The target is a bacterial DUF86 domain-containing protein.

Target sequence: MSKDLLYLTSIGEALERITLYTMEGRAAFLASTLLQDGVIRNLIVIGEAVKNLSADLRESETTTPWKSIAGMRDVLIHDYLRVNLEQVWETVARDLPPLGLTVRSLIERQRND

Starting binder sequence: SEKQREKNVKKVLKQLKKLKKKIKKLKKKIEDGEGDLEELEAELEDAEEHFEMLKYLAEPMISEVKNPELIKKLKAALKPVQ

The predicted pose of the binder on its target:
Amino acid sequence: MSKDLLYLTSIGEALERITLYTMEGRAAFLASTLLQDGVIRNLIVIGEAVKNLSADLRESETTTPWKSIAGMRDVLIHDYLRVNLEQVWETVARDLPPLGLTVRSLIERQRND
Amino acid sequence: SEKQREKNVKKVLKQLKKLKKKIKKLKKKIEDGEGDLEELEAELEDAEEHFEMLKYLAEPMISEVKNPELIKKLKAALKPVQ
């Protein structure tokens, strides 16, 4: 298994966990520190994995904001206690589904290579 | 794994069905004039937004399902409440 395939798989699994933690909606997420912590932990996992993806792979998907996703980890770790949960929710609801589809496509491409 | 993805998709399916049941119940209350109309309409809008959000959020997970029986159930569950 290539290093990129390992990291892509990790991103996909983290995205699935985030879906499960957020599927009961915005109000449930904002009301539960358990769900909030679970989501933030997996966003950090995603950002770290993205930092380790090869430049060639990232350049093959120019519509994905890889730099912003990787930078998200640093923000969440550095300012965890001051994290804006509304912004976390918006990131999940707006940006993660397209990333999920891209990651699935890239996994298939890596396996067929 | 495919088994784990199917387990996770079944959880999403259950939540979609729960939302559809809630939406149907709210529409019935509005039709019957039961309760505060402005509150019920706000609740309905929230529930419908939640349904559409969950469809969008879960799309990557759902799109990878290969089990024909589960695909059939998902197609039914993803249809909006009339």

Every structure here, and every gain, loss or tie in binding, is computed rather than measured.

The first step is E59Q, in helix 2 of the binder, and the prediction marks it as affinity-enhancing. Glu59 rests against the target's Leu101, and Gln59 does the same, so the contacts don't explain the gain. Glutamine keeps the reach of glutamate without its charge, and a neutral amide may be cheaper to pull out of water beside a leucine. This variant becomes the current lead.

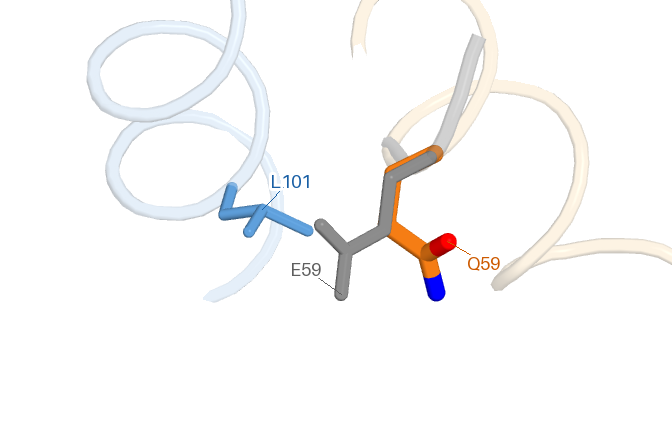
E59Q beside the target's Leu101, with the old side chain in gray, the new one in orange and target residues in blue. In every panel, a dashed line is a polar contact in that particular model; the text goes by what most predictions agree on, which may be fewer bonds.

Next comes Q15Y, in helix 1, and its predicted affinity comes out ahead of the current lead's. Gln15 lies against the target's Met23. Tyr15 covers both Met23 and Glu24 and hydrogen-bonds to the glutamate, while the binder's His50 loses its bond to the Met23 backbone. An aromatic ring offers methionine a broad, polarizable face, which plausibly accounts for the gain. Tyr15 is carried forward with Gln59.

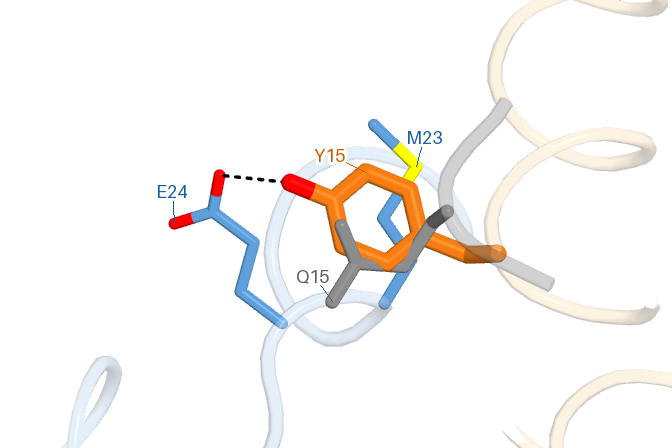
Q15Y with the target's Met23 and Glu24.

The H50T mutant, in helix 2, honestly looks like a step backward in predicted binding. In the current lead, His50 hydrogen-bonds to the backbone of the target's Thr22 and leans on Met23. Threonine only grazes those residues and nearby Gly25 and Trp89. It seems too short to replace what the imidazole does, and a new contact between the binder's Leu57 and the target's Thr19 apparently doesn't compensate. His50 stays.

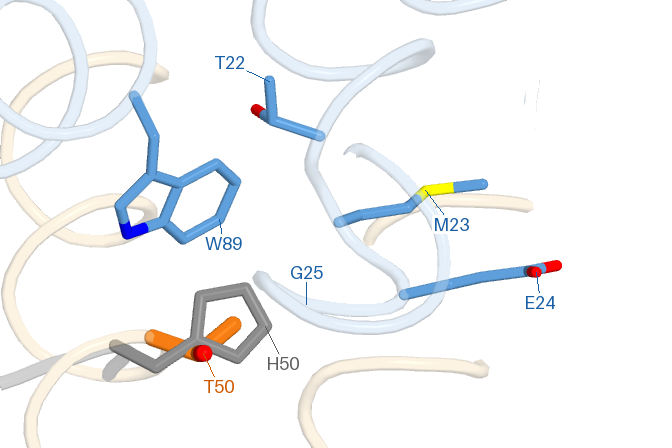
H50T among the target's Thr22, Met23, Glu24, Gly25 and Trp89.

With S63F in place, near the end of helix 2, the binder is predicted to underperform the current lead. Ser63 touches the target's Arg104, whereas phenylalanine spreads over Arg104, Ile107, Glu108 and Arg111. The binder's His50 also regains its bond to the target's Met23 backbone. There is more contact, then, but the ring lands on a mostly charged patch, and I suspect it displaces water from groups that need it. The serine is kept.

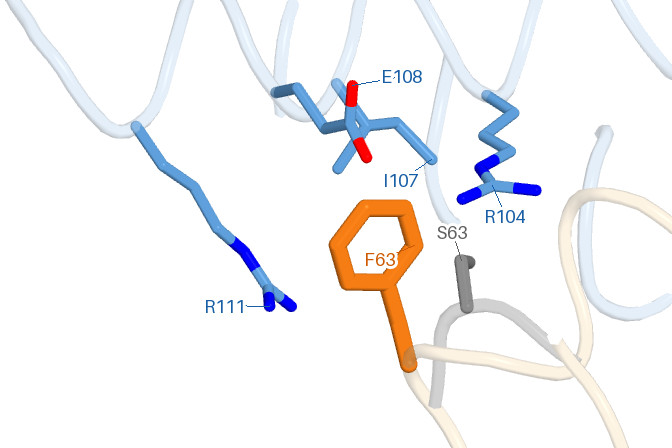
S63F against the target's Arg104, Ile107, Glu108 and Arg111, with the old binder laid onto the new pose.

E49Y, further back along helix 2, is computed to be strongly affinity-reducing. Glu49 lies along the target's Arg94 and forms a salt bridge with it. Tyrosine gives that up to sit on the target's Ala93 and hydrogen-bond to its backbone, and the bond from binder His50 to target Met23 reappears. The likeliest reading is that these neutral contacts are a poor exchange for the charge pair, and the substitution is dropped.

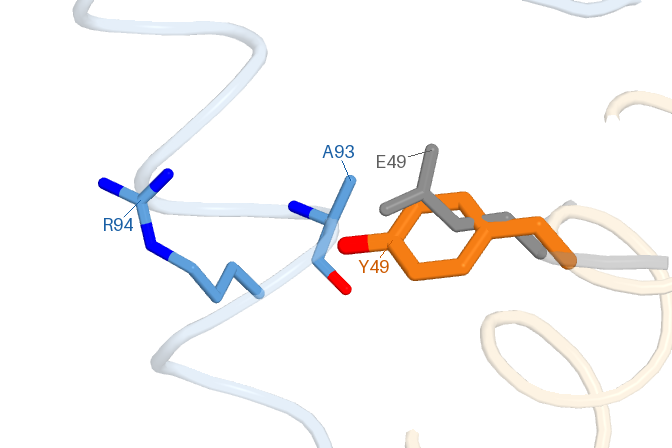
E49Y with the target's Ala93 and Arg94.

The modelled affinity of the Y15K variant, set against the current lead, comes out behind. Tyr15 holds helix 1 against the target's Met23 and Glu24. You might expect lysine to pair with that glutamate, but the binder docks differently, with Lys15 forming a salt bridge to the target's Asp37 and a hydrogen bond to Tyr80. That suggests the ring helps settle where the binder sits. Tyr15 remains.

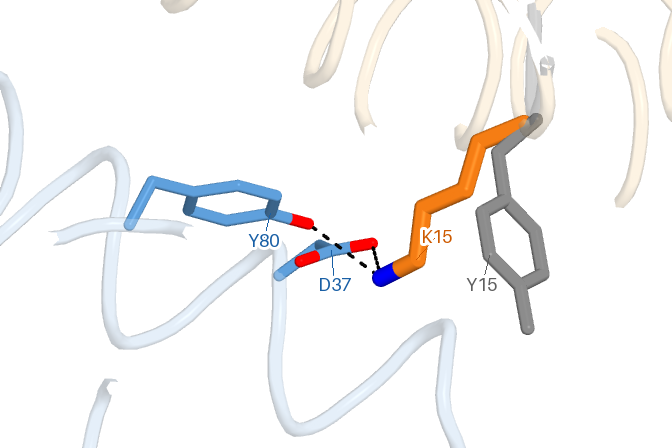
Y15K near the target's Asp37 and Tyr80, with the old binder superposed on the new pose.

Back in helix 2, Q59Y frankly looks like a large setback in the prediction. In the current lead, Gln59 touches the target's Leu101 and Arg104 and hydrogen-bonds to the arginine. Tyrosine keeps both neighbors but loses the bond. The binder's Pro60 also leaves the target's Val103, while its Leu57 and Met61 pick up the target's Thr19 and Leu20, respectively. Perhaps the bulky ring nudges the helix out of its preferred seat. Gln59 is retained.

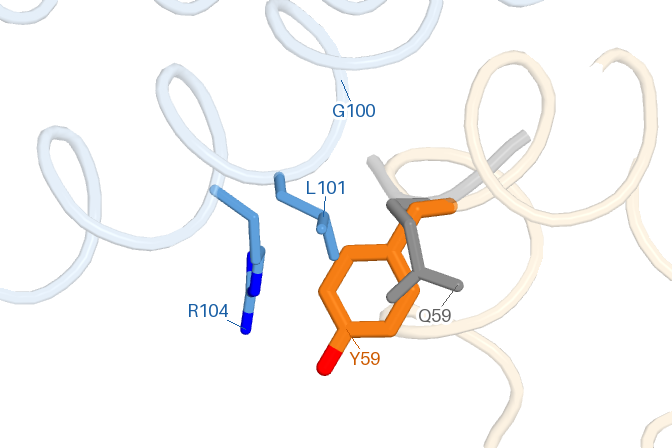
Q59Y beside the target's Gly100, Leu101 and Arg104.

With V12L+L54Q in place, in helices 1 and 2, the binder is expected to match the current lead. Val12 scarcely reaches the target, while leucine meets its Thr19. Gln54 keeps the contact that Leu54 makes with the target's Met23 and adds a hydrogen bond to Thr22. Among other shifts, the binder's Arg5 pairs with the target's Glu13, and the binder's Tyr15 moves its hydrogen bond from Glu24 to the Met23 backbone. The substitutions could each be neutral or could cancel, and neither is kept.

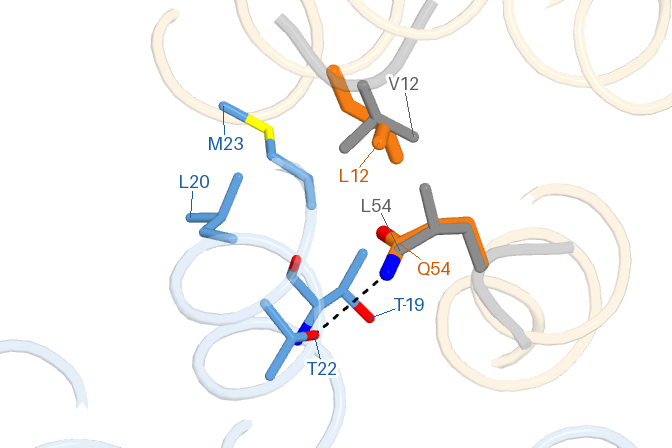
V12L+L54Q with the target's Thr19, Leu20, Thr22 and Met23.

The computed verdict on E64D, at the far end of helix 2, is affinity-neutral. Glu64 forms a salt bridge with the target's Arg111, and aspartate preserves it despite being a methylene shorter. Presumably the flexible arginine takes up the difference. Nearby packing shuffles without any net benefit, so the current lead stands.

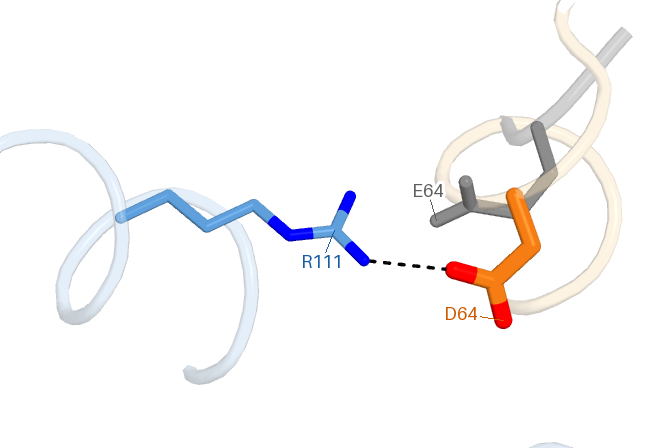
E64D and the target's Arg111.

Q59E restores the starting residue at this helix 2 position, and its predicted affinity comes out far behind the current lead's. Both side chains lie against the target's Leu101 and Arg104, and the hydrogen bond to the arginine becomes a salt bridge. On paper that is attractive, so the contacts alone don't explain the loss. It does agree with the first step: desolvating a carboxylate here may cost more than the ion pair returns. Glutamine stays.

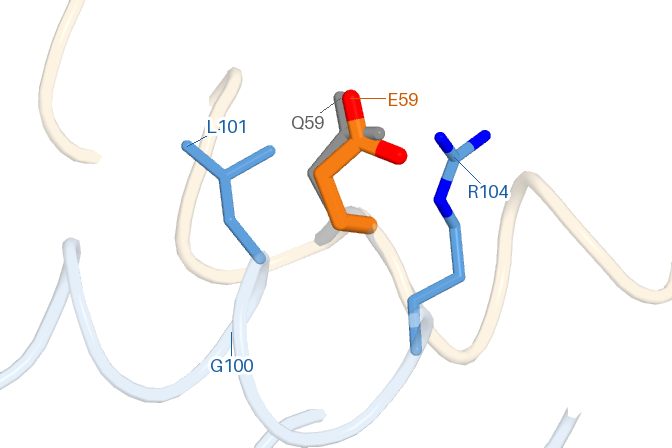
Q59E next to the target's Gly100, Leu101 and Arg104.

The S63Y mutant honestly looks like a long step backward in modelled binding. Where serine meets only the target's Arg104, tyrosine extends from helix 2 to Glu108 as well, and binder His50 again bonds to the target's Met23 backbone. The tyrosine hydroxyl finds no hydrogen-bond partner on the target. Taken with the phenylalanine result, this suggests that the charged patch is a poor home for an aromatic ring, and Ser63 is left alone.

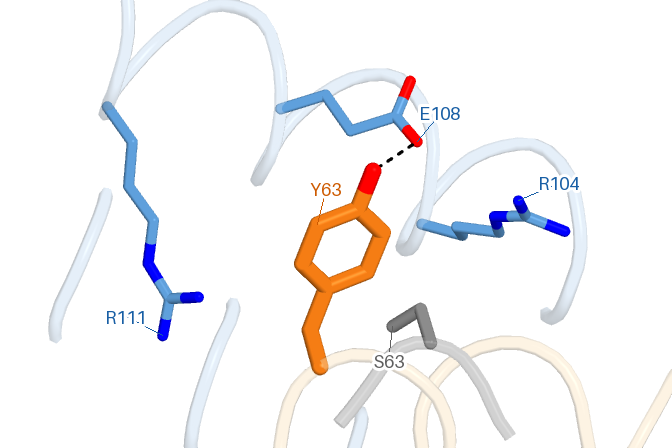
S63Y with the target's Arg104, Glu108 and Arg111.

With H50G+E64R in place, both in helix 2, the binder is predicted to outbind the current lead. Glycine gives up the histidine's hold on the target's Thr22 and Met23 and makes no lasting contact of its own. Position 64 changes partners altogether: the glutamate's bridge to the target's Arg111 goes, and arginine lies across the target's Gly12 and Glu13 to pair with Glu16. Meanwhile the binder's Pro60 gains the target's Leu15, its Ile62 replaces Ser63 against Arg104, and its Tyr15 hydrogen-bonds to the Met23 backbone instead of Glu24.

A long cation reaching an acidic patch is the tempting explanation, but neither substitution is tested alone, and removing the histidine could also let the helix settle differently. Both go into the current lead.

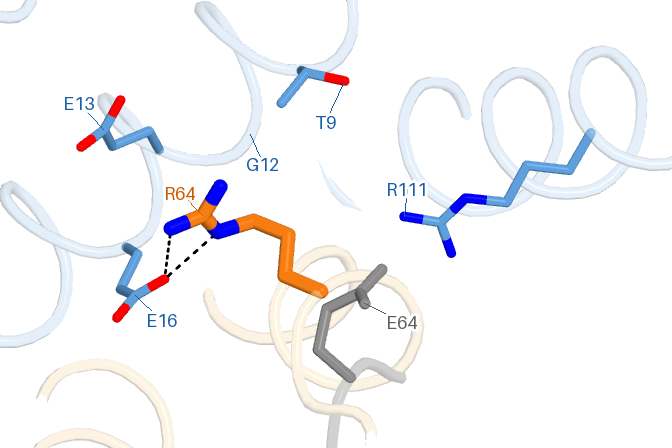
E64R among the target's Thr9, Gly12, Glu13, Glu16 and Arg111.

M61K, also in helix 2, registers in the calculation as severely affinity-reducing. Met61 rests on the target's Glu16, which might seem to invite a positive charge, yet the lysine variant can't be placed reliably on the target. My guess is that methionine supplies nonpolar packing in a spot too enclosed for an ammonium group, especially with the binder's Arg64 already serving that glutamate. Met61 is kept.

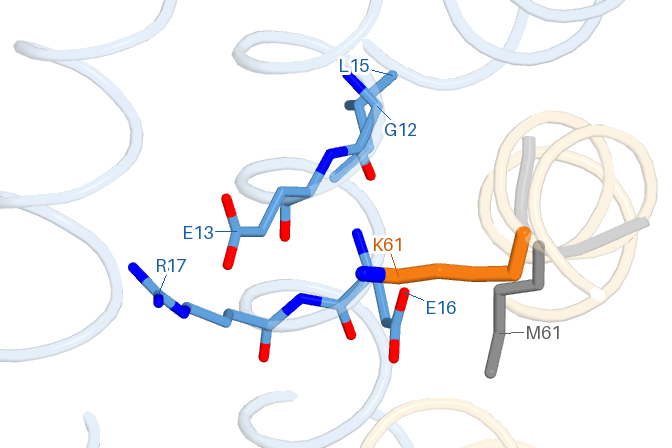
M61K near the target's Gly12, Glu13, Leu15, Glu16 and Arg17, with the variant laid onto the earlier design's pose.

For I62D+R64Q, at the end of helix 2, the computed affinity falls far short of the current lead's. Ile62 had been lying against the target's Arg104, and Arg64 against Gly12, Glu13 and Glu16. The variant has no trustworthy docking from which to read new contacts. It trades a hydrophobic side chain for an acid and removes the charge behind a salt bridge, and either could do the damage. Neither is adopted.

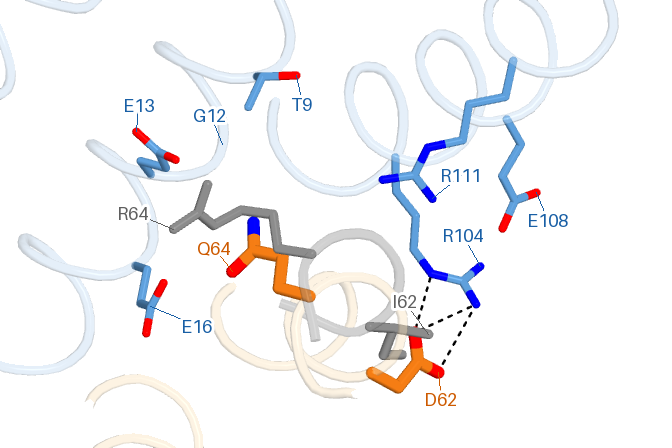
I62D+R64Q with the target's Thr9, Gly12, Glu13, Glu16, Arg104, Glu108 and Arg111.

A58K, to be candid, looks like a major loss of predicted affinity. Ala58 only brushes the target's Thr19, but it sits amid the helix 2 residues that form the interface. With lysine there, the binding mode becomes uncertain. A light contact doesn't necessarily mean spare room, and a long charged chain may have nowhere to go. The alanine stays.

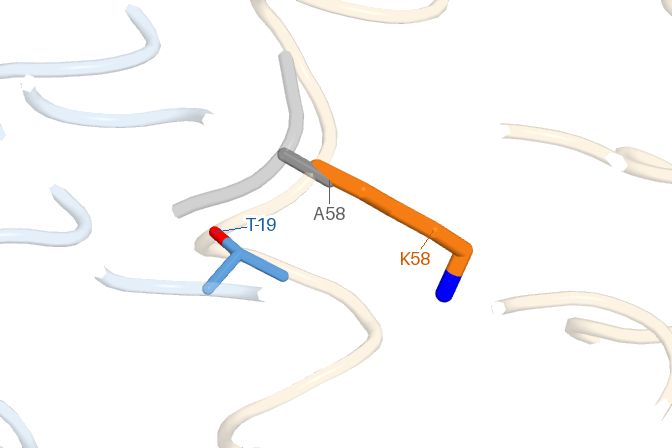
A58K beside the target's Thr19.

With L54F in helix 2, the binder is expected to bind less well than the current lead. Leucine touches the target's Met23, and phenylalanine adds Thr19 and Thr22. The binder's Arg64 also gains a bridge to the target's Glu13. But binder Tyr15 comes off target Glu24, binder Leu57 loses its backbone hydrogen bond to Thr19, and binder Pro60 leaves Leu15. The ring may act as a wedge, which would fit the slimmer glutamine being tolerated in V12L+L54Q. Leu54 is retained.

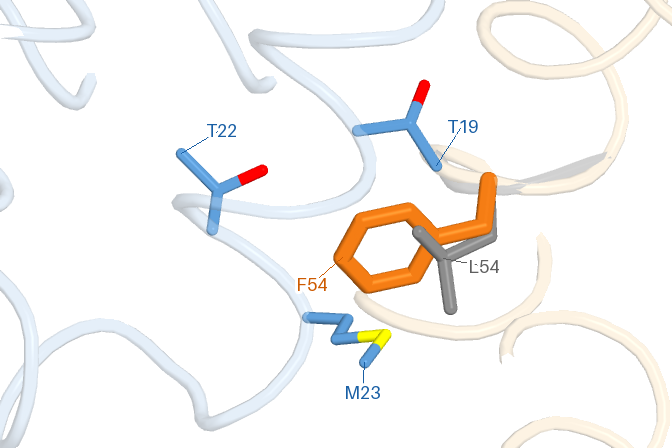
L54F against the target's Thr19, Thr22 and Met23.

Y15Q+L57F, spanning helices 1 and 2, is predicted to be strongly affinity-reducing. In the current lead, Tyr15 covers the target's Met23 and Glu24, while Leu57 fits against Thr19 and Leu96. The variant finds no dependable pose. Reverting position 15 undoes an earlier gain and probably contributes, and phenylalanine may crowd the leucine's site, but their shares can't be separated. Both are discarded.

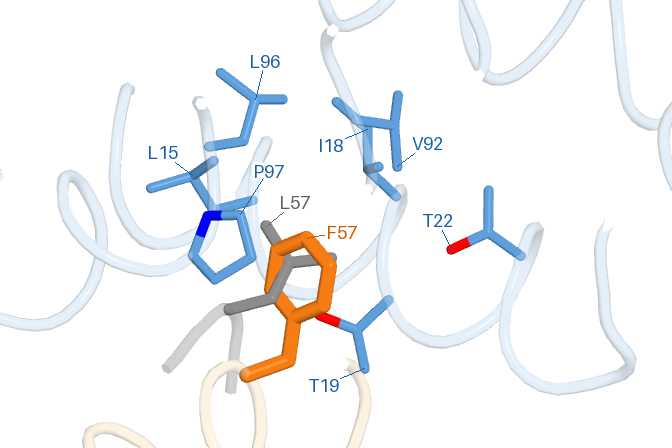
L57F among the target's Leu15, Ile18, Thr19, Thr22, Val92, Leu96 and Pro97.

The best design overall is therefore Q15Y+H50G+E59Q+E64R, which has a confidently modelled interface and is predicted to bind far better than the start.

Final binder sequence: SEKQREKNVKKVLKYLKKLKKKIKKLKKKIEDGEGDLEELEAELEDAEEGFEMLKYLAQPMISRVKNPELIKKLKAALKPVQ

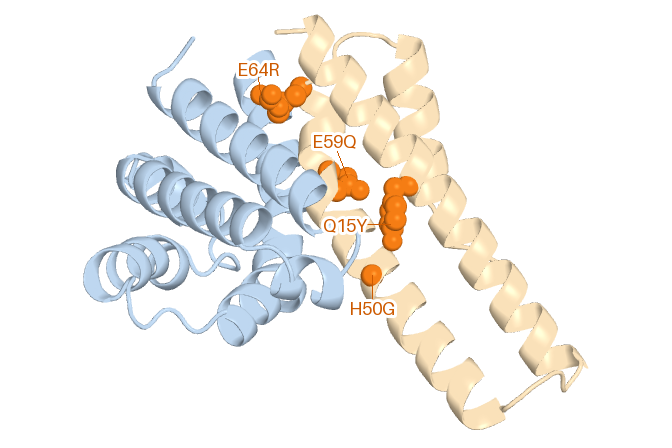
The whole final complex, with the target in pale blue, the binder in pale orange and side chains that differ from the start as orange spheres.

What the predictions favor against this target is a largely nonpolar face on binder helix 2, with polar groups at particular spots around it. Met53 sits against the target's Thr22, Trp89, Val92 and Ala93, Tyr56 against Pro97 and Leu101, and Pro60 against Gly12, Leu15, Gly100 and Val103, though none of these binder residues is varied here. Beside them, the favored design keeps leucine at 54 and 57, a small residue at 58, and hydrophobic side chains at 61 and 62.

The clearest preferences in the binder are tyrosine at 15, over the target's Met23 and Glu24, and a neutral amide at 59, beside Leu101 and Arg104. Glutamate is favored over tyrosine at 49, although its salt bridge doesn't show in the final model. Arginine at 64, reaching the target's Glu16, is favored together with glycine at 50.

The predictions argue against lysine at binder positions 15, 58 and 61, threonine at 50, glutamate at 59, and aromatic rings at 54, 59 and 63, as well as the pairs I62D+R64Q and Y15Q+L57F. Several of those variants add a contact or a salt bridge and still lose predicted affinity, so judge a new interaction by what it displaces and by whether its chemistry suits the patch it covers.